Engineer: How does a nanobody grip a site that mixes strand backbone, oily side chains and charges reluctant to shed water? The target is a bacterial OmpA-like peptidoglycan-associated protein.

Target: MEAAQARTTQPLTRIEVNGHTDTSGPARYNQGLSERRAAAVAAELVRLGVPRHEIVTRGLGQTQPMVPTPDNTREPQNRRVEIVLR

Starting nanobody: QVQLQESGGGLVQAGGSLRLSCAASGGARSLVIRAWFRQAPGKAREFAAGINWLDGSTDYEDSVKGRFTISRDNAKNTMYLQMNSLKPEDTAVYYCAARTYITEGGMGPIELYKYWGKGTQVTVSS

Backbone model:
């Protein structure tokens, strides 16, 4: 799948860390979980030398499954964190 | 753009060893899962070994466990596959692959990998 190609004219490189869940469990819980997943990965990037100011985290909850599933479905591949370079 | 470059392939006698390298460039900071796949003559390309670039955890196909070791050098942005006790069945084109997300699922599903090298031939003679 081709990543989004849009570019801003901003001088700083940004790294987006996007957390996701599957569709199982309550949406509110999954929003929080996705935020915590993204934060954990961002902390690892900082530990590995990425400046914190280059990192933006987002939790997307269950709203963007990678593997299509019915609602309320466990899918480990949807329980994920994605790194996007901007 | 992301580029993956394999090296280290060649001809080796059964029982021998080789080390493959895969250097990443062009935005490689997002390549958080990296893996080796292989394609033997007449067969589908299949997972051999993978590594989580952030925490160093690894995964291996059963047929290579104990003989192959995947590793990383973060400073050189290069992953390695040390292949020991090679068998004729290990003859294949070996591909470096990468993806930009970490999941709770396994590293093996080929359809989840976005970036690929051109491959390097490994031939194990009896």

Analyst: Every structure and binding effect here is computed, not measured. Numbering is sequential along each chain. The binder's CDR3 loop hydrogen-bonds to the backbone of target Val81 and Ile83, and its Glu104 pairs with target Arg37 and Arg79. CDR1 and CDR2 add side-chain packing.

Engineer: Each round mutates the binder's best version so far, the parent. What do S30A and E104D do?

Analyst: The variant is expected to be a stronger binder and becomes the parent. In CDR1, Ala30 rests on target Ile83 and Leu85 as serine did, while Asp104 keeps both salt bridges. Unchanged contacts leave the gain unexplained.

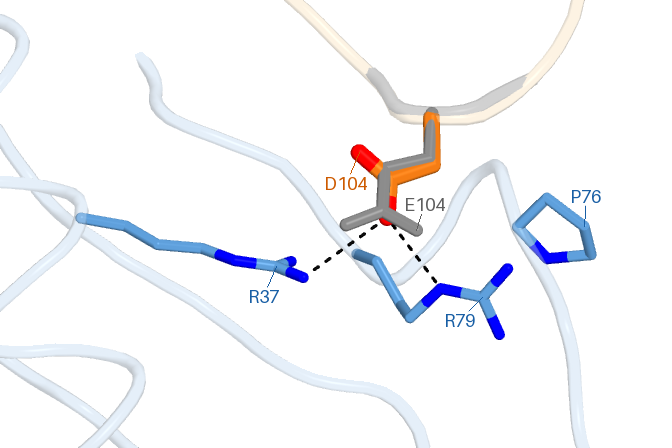
E104D beside target Arg37, Pro76 and Arg79, with the old side chain gray, the new orange and target residues blue. Here and below, any dashes link polar atoms that lie close in one sampled model; a bond that most other predictions lack is treated as absent in the text.

Engineer: And V32Y with I102D?

Analyst: A weaker binder is expected, so the parent stays. CDR1's Tyr32 reaches beyond target Ile83 to Val41 and Val81. Asp102 keeps its backbone bond to target Val81, but a charge beside that oily residue may be costly.

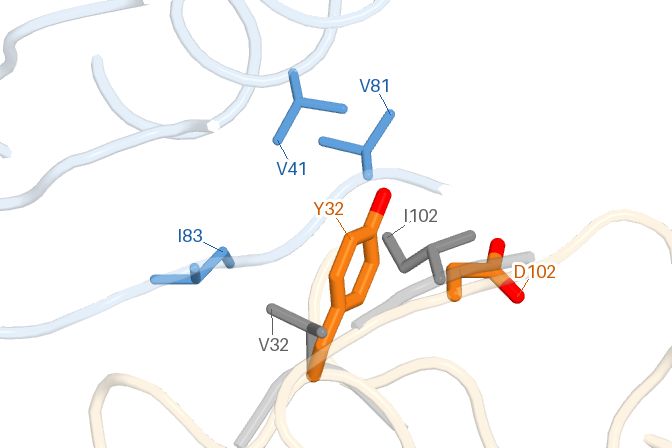
V32Y and I102D with target Val41, Val81 and Ile83.

Engineer: R99Q and P109S, in CDR3?

Analyst: Predicted binding is about level, and neither is kept. Both original residues only graze target Gln77. Ser109 now hydrogen-bonds to it, but binder Thr103 and Gly106 stop doing so, perhaps cancelling any benefit.

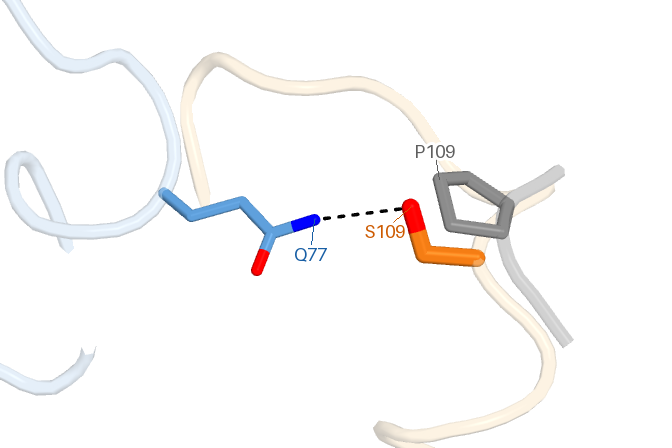
P109S with target Gln77.

Engineer: What about D104E with L112P?

Analyst: This pair is expected to make a weaker binder and is dropped. Glu104 retains the salt bridges, whereas Pro112 gives up leucine's packing against target Gln77. Either that loss or the longer acid could be responsible.

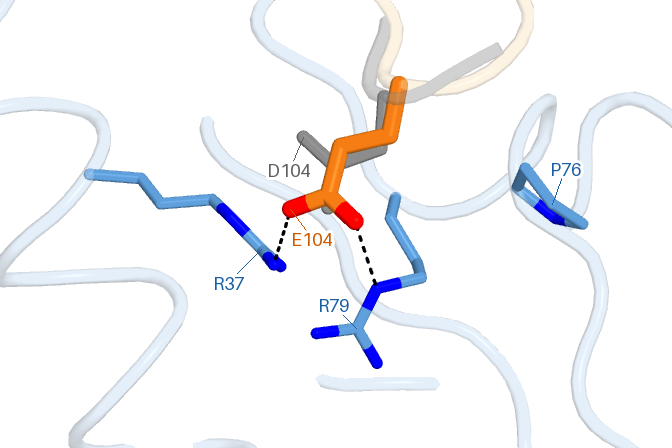
D104E with target Arg37, Pro76 and Arg79.

Engineer: W53F and D104L?

Analyst: Expect a much weaker binder; both are discarded. CDR2's position 53 only brushes target Leu48 with either ring. Leu104 keeps the backbone bonds but cannot pair with the target arginines, the likelier cause.

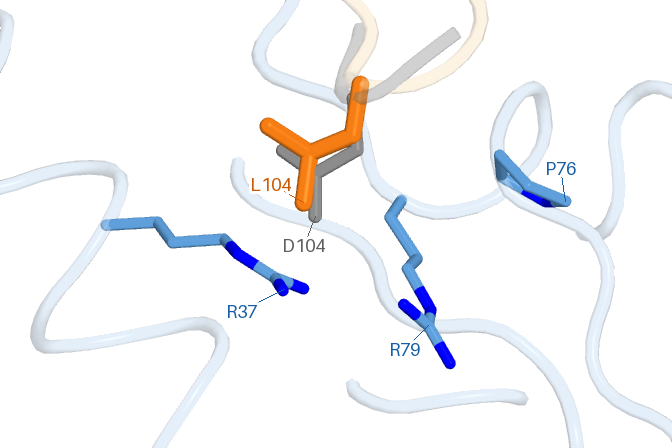
D104L with target Arg37, Pro76 and Arg79.

Engineer: L54K together with D104V?

Analyst: Again the prediction is a much weaker binder, and the parent stands. Binder Leu54 lay against target Glu44, and valine removes the acid at 104. The variant has no reliable modelled placement, so its contacts are unknown.

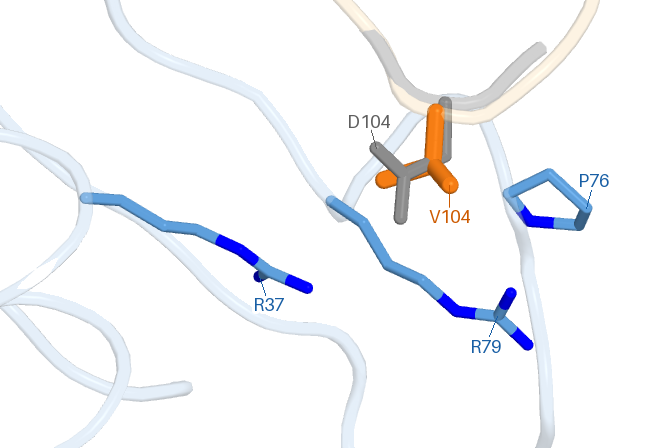
D104V with target Arg37, Pro76 and Arg79.

Engineer: How about D104N and G106I?

Analyst: They are expected to give a weaker binder and are set aside. Asparagine resembles aspartate without the charge, and it scarcely reaches target Arg79, suggesting shape alone is insufficient. Ile106 also loses glycine's backbone bond to target Gln77.

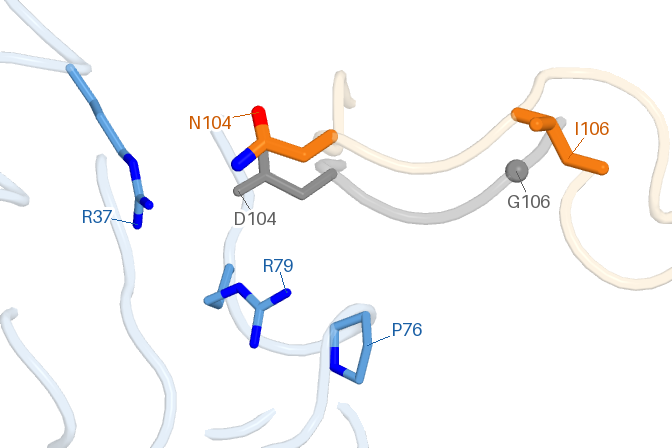
D104N and G106I near target Arg37, Pro76 and Arg79.

Engineer: T100N with I102V?

Analyst: This round yields what is expected to be a stronger binder, the new parent. Both positions keep their backbone bonds. Asn100's amide adds hydrogen bonds to target Glu82 and the Ile83 backbone, while Val102 nestles against target Val81. Either could help.

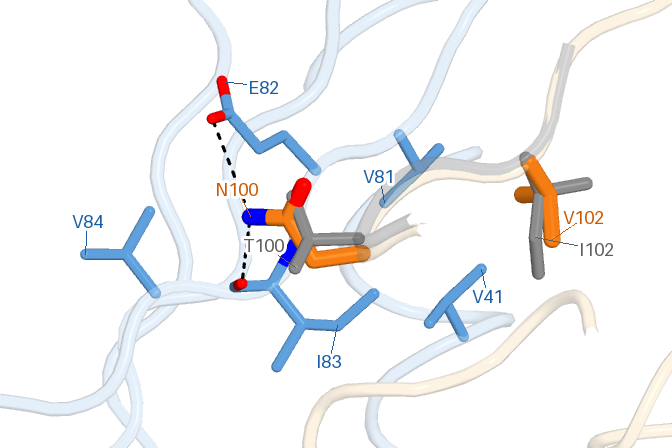
T100N and I102V with target Val41, Val81, Glu82, Ile83 and Val84.

Engineer: Y101F and V102I?

Analyst: No real change is predicted, so the parent remains. Phe101 covers target Met66 and Glu82 as tyrosine did, suggesting the hydroxyl is dispensable. Ile102 loses side-chain contact with target Val81 but keeps the backbone bond.

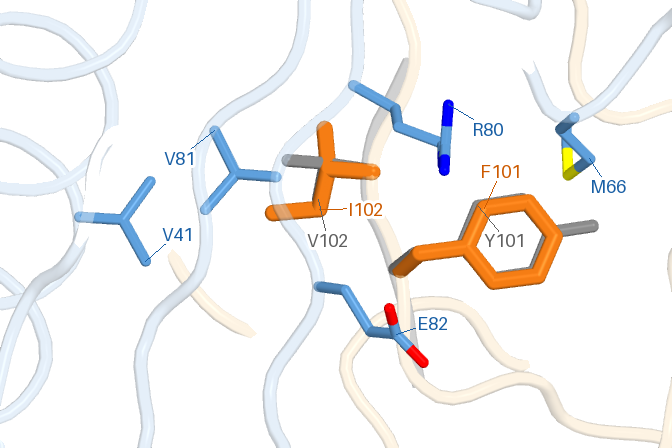
Y101F and V102I with target Val41, Met66, Arg80, Val81 and Glu82.

Engineer: N100G plus V102F?

Analyst: The result is expected to be a much weaker binder and goes no further. Glycine forfeits the amide's bonds, and bulky Phe102 does not pack on target Val81. The backbone pairing survives, but binder Arg29 loses its salt bridge to target Glu54.

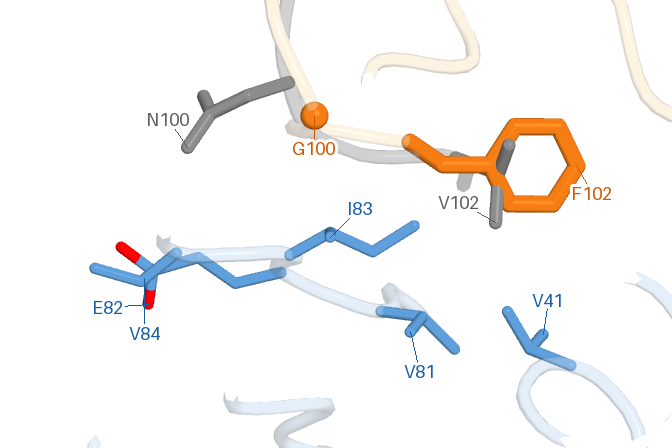
N100G and V102F with target Val41, Val81, Glu82, Ile83 and Val84.

Engineer: What of T103S and G106D?

Analyst: A stronger binder is expected, and both carry forward. Ser103 preserves threonine's hydrogen bond to target Gln77 and its packing on Gln77 and Arg80. Asp106 bonds to target Gln77 through backbone, where this parent's glycine only grazed it. Binder Tyr101 also gains contact with target Arg80.

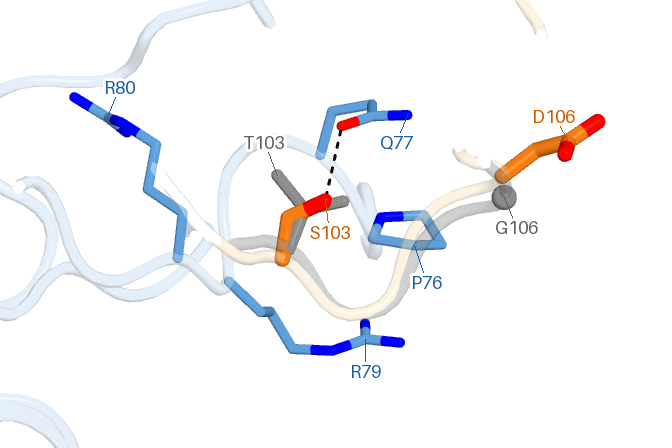
T103S and G106D with target Pro76, Gln77, Arg79 and Arg80.

Engineer: Y101F with D106G?

Analyst: Expected binding is essentially unchanged, and the parent is retained. Phe101 matches tyrosine's contacts, and Gly106 makes the same backbone bond to target Gln77. The acid at 106 therefore seems optional.

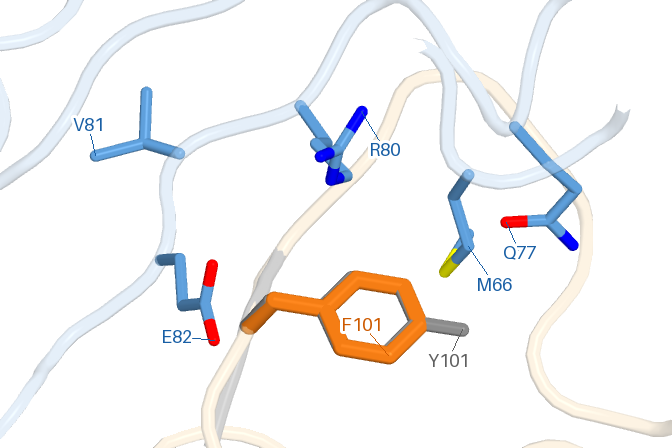
Y101F with target Met66, Gln77, Arg80, Val81 and Glu82.

Engineer: Y101I and G105V?

Analyst: Together they are expected to make a much weaker binder, so neither stays. Ile101 loses the ring's contact with target Glu82. Val105 touches target Gln77 but loses glycine's backbone bond to target Pro76, and CDR1's contacts rearrange.

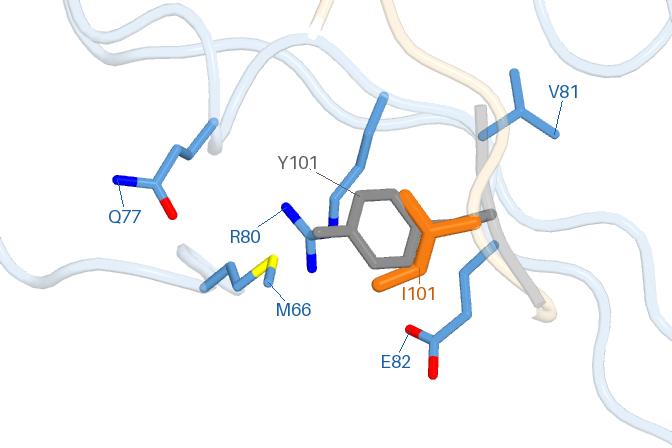
Y101I with target Met66, Gln77, Arg80, Val81 and Glu82.

Engineer: N100M with G105Y?

Analyst: The prediction is neither stronger nor weaker, leaving the parent in place. Met100 trades a side-chain hydrogen bond for packing on target Leu85. Tyr105 trades its backbone bond for packing on target Pro76 and Gln77. That added surface may offset the polar losses, which include binder Asp104's bridge to target Arg37.

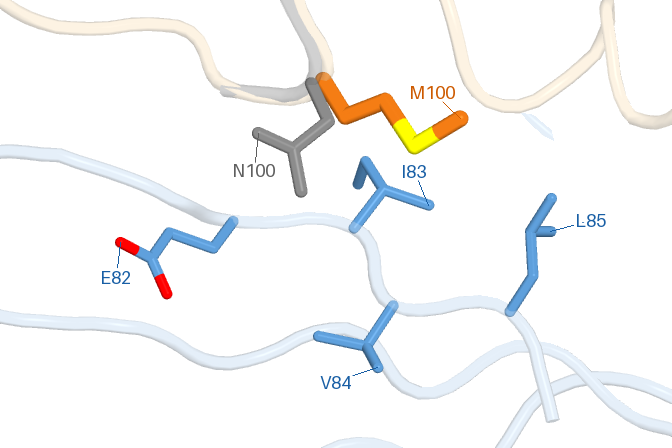
N100M with target Glu82, Ile83, Val84 and Leu85.

Engineer: L54E and N100L?

Analyst: A much weaker binder is expected, and both are rejected. Binder Leu54 sat on the target helix at Val41, Glu44 and Leu45, plausibly poor surroundings for an acid, and Leu100 lacks the amide. With no dependable modelled complex, the cause stays uncertain.

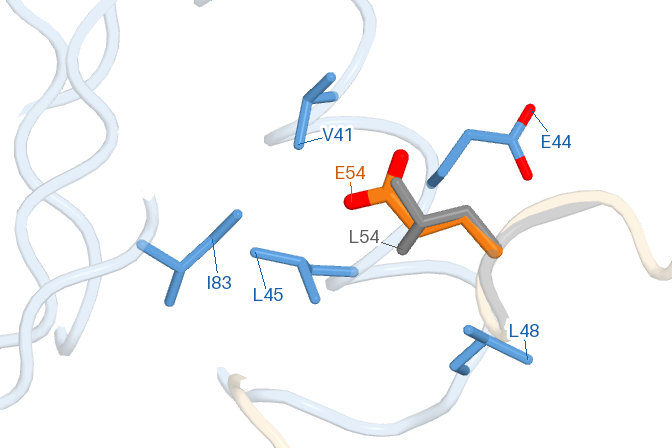
L54E, overlaid on the parent's pose, with target Val41, Glu44, Leu45, Leu48 and Ile83.

Engineer: G27S and G105D?

Analyst: This variant is expected to be a much weaker binder and is not kept. CDR1's Ser27 gains packing on target Leu85. Asp105 lies against target Pro76 and Gln77 without glycine's backbone bond, and binder Ser103 and Asp106 lose their bonds to Gln77. Tyrosine was tolerated here, so bulk alone seems an unlikely explanation.

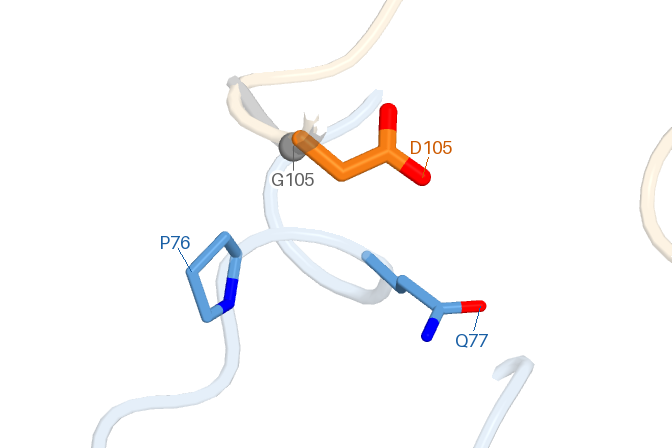
G105D with target Pro76 and Gln77.

Engineer: Y101V with S103T?

Analyst: Predictions point to a much weaker binder, so the parent holds. Thr103 reproduces serine's contacts, while the small Val101 no longer reaches target Met66. That makes the missing ring the main suspect, though it is not isolated.

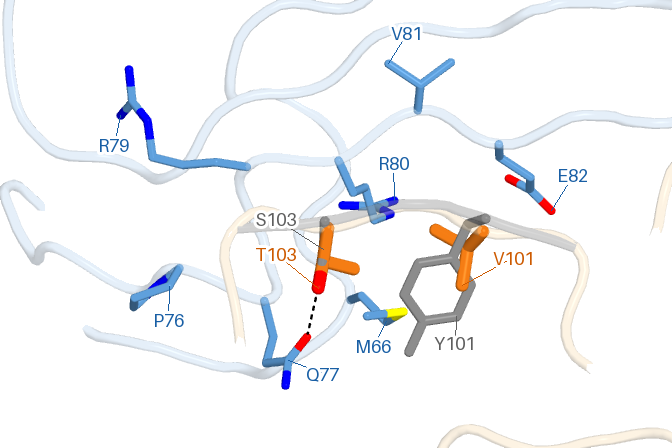
Y101V and S103T with target Met66, Pro76, Gln77, Arg79, Arg80, Val81 and Glu82.

Engineer: Y101M and D104A?

Analyst: These too are expected to give a much weaker binder and are dropped. Met101 loses contact with target Arg80. Ala104 keeps its backbone bonds and packing but neither salt bridge, again suggesting that charge matters.

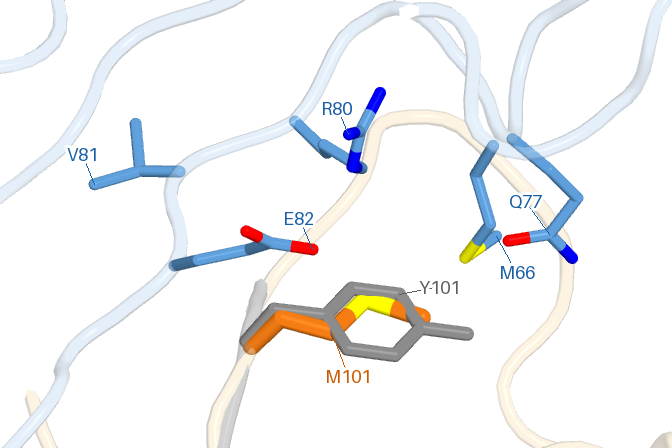
Y101M with target Met66, Gln77, Arg80, Val81 and Glu82.

Engineer: Y101R with D104L?

Analyst: The expectation is a much weaker binder, and the parent is unchanged. The nanobody shifts position, Arg101 only skims target Glu82 and Ile83, and Leu104 makes no lasting contact. Losing ring and acid together probably unseats the loop.

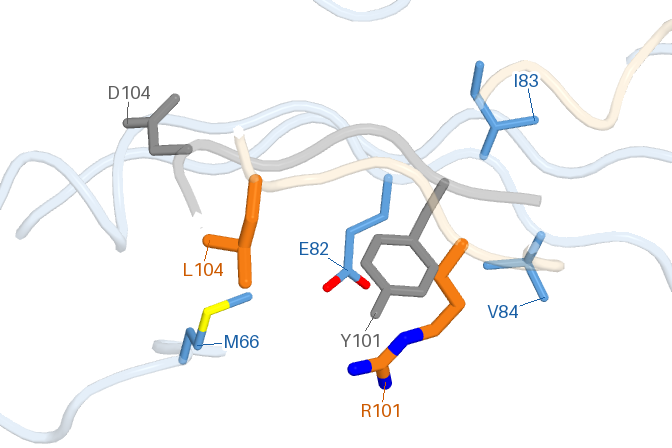
Y101R and D104L, with the parent overlaid on the variant's pose, near target Met66, Glu82, Ile83 and Val84.

Engineer: Which design comes out best?

Analyst: The one carrying S30A, T100N, I102V, T103S, E104D and G106D. It is expected to be a much stronger binder than the start, with a confidently modelled interface.

Final nanobody: QVQLQESGGGLVQAGGSLRLSCAASGGARALVIRAWFRQAPGKAREFAAGINWLDGSTDYEDSVKGRFTISRDNAKNTMYLQMNSLKPEDTAVYYCAARNYVSDGDMGPIELYKYWGKGTQVTVSS

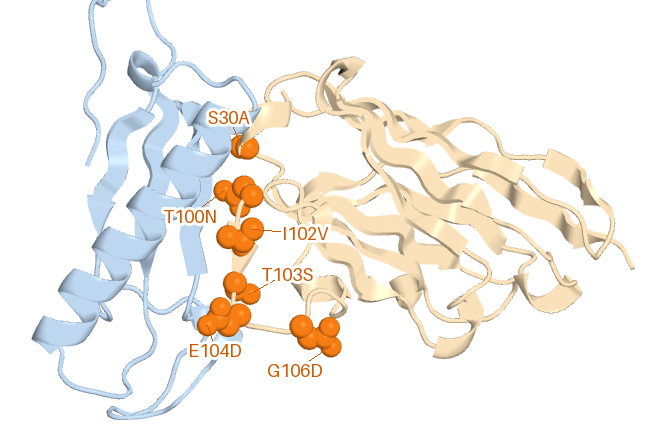
The whole final complex, target pale blue and binder pale orange, with changed side chains as orange spheres.

Engineer: So what does this target want?

Analyst: The predictions favor a CDR3 whose backbone pairs with target Val81 and Ile83, with an acid at binder position 104, probably best aspartate, facing target Arg37 and Arg79. Binder position 101 suits tyrosine or phenylalanine over target Met66, Arg80 and Glu82. Along the binder loop, they favor asparagine at 100, valine or isoleucine at 102, serine at 103 and glycine at 105, although Met100 with Tyr105 is tolerated. Binder Ala30, Val32 and Leu54 supply hydrophobic packing, and Arg29 pairs with target Glu54.

They disfavor, in the binder, a neutral residue at 104, a non-aromatic one at 101, charge at 54, aspartate or phenylalanine at 102, and valine or aspartate at 105. Because mutations came in pairs, each single-position preference remains an inference.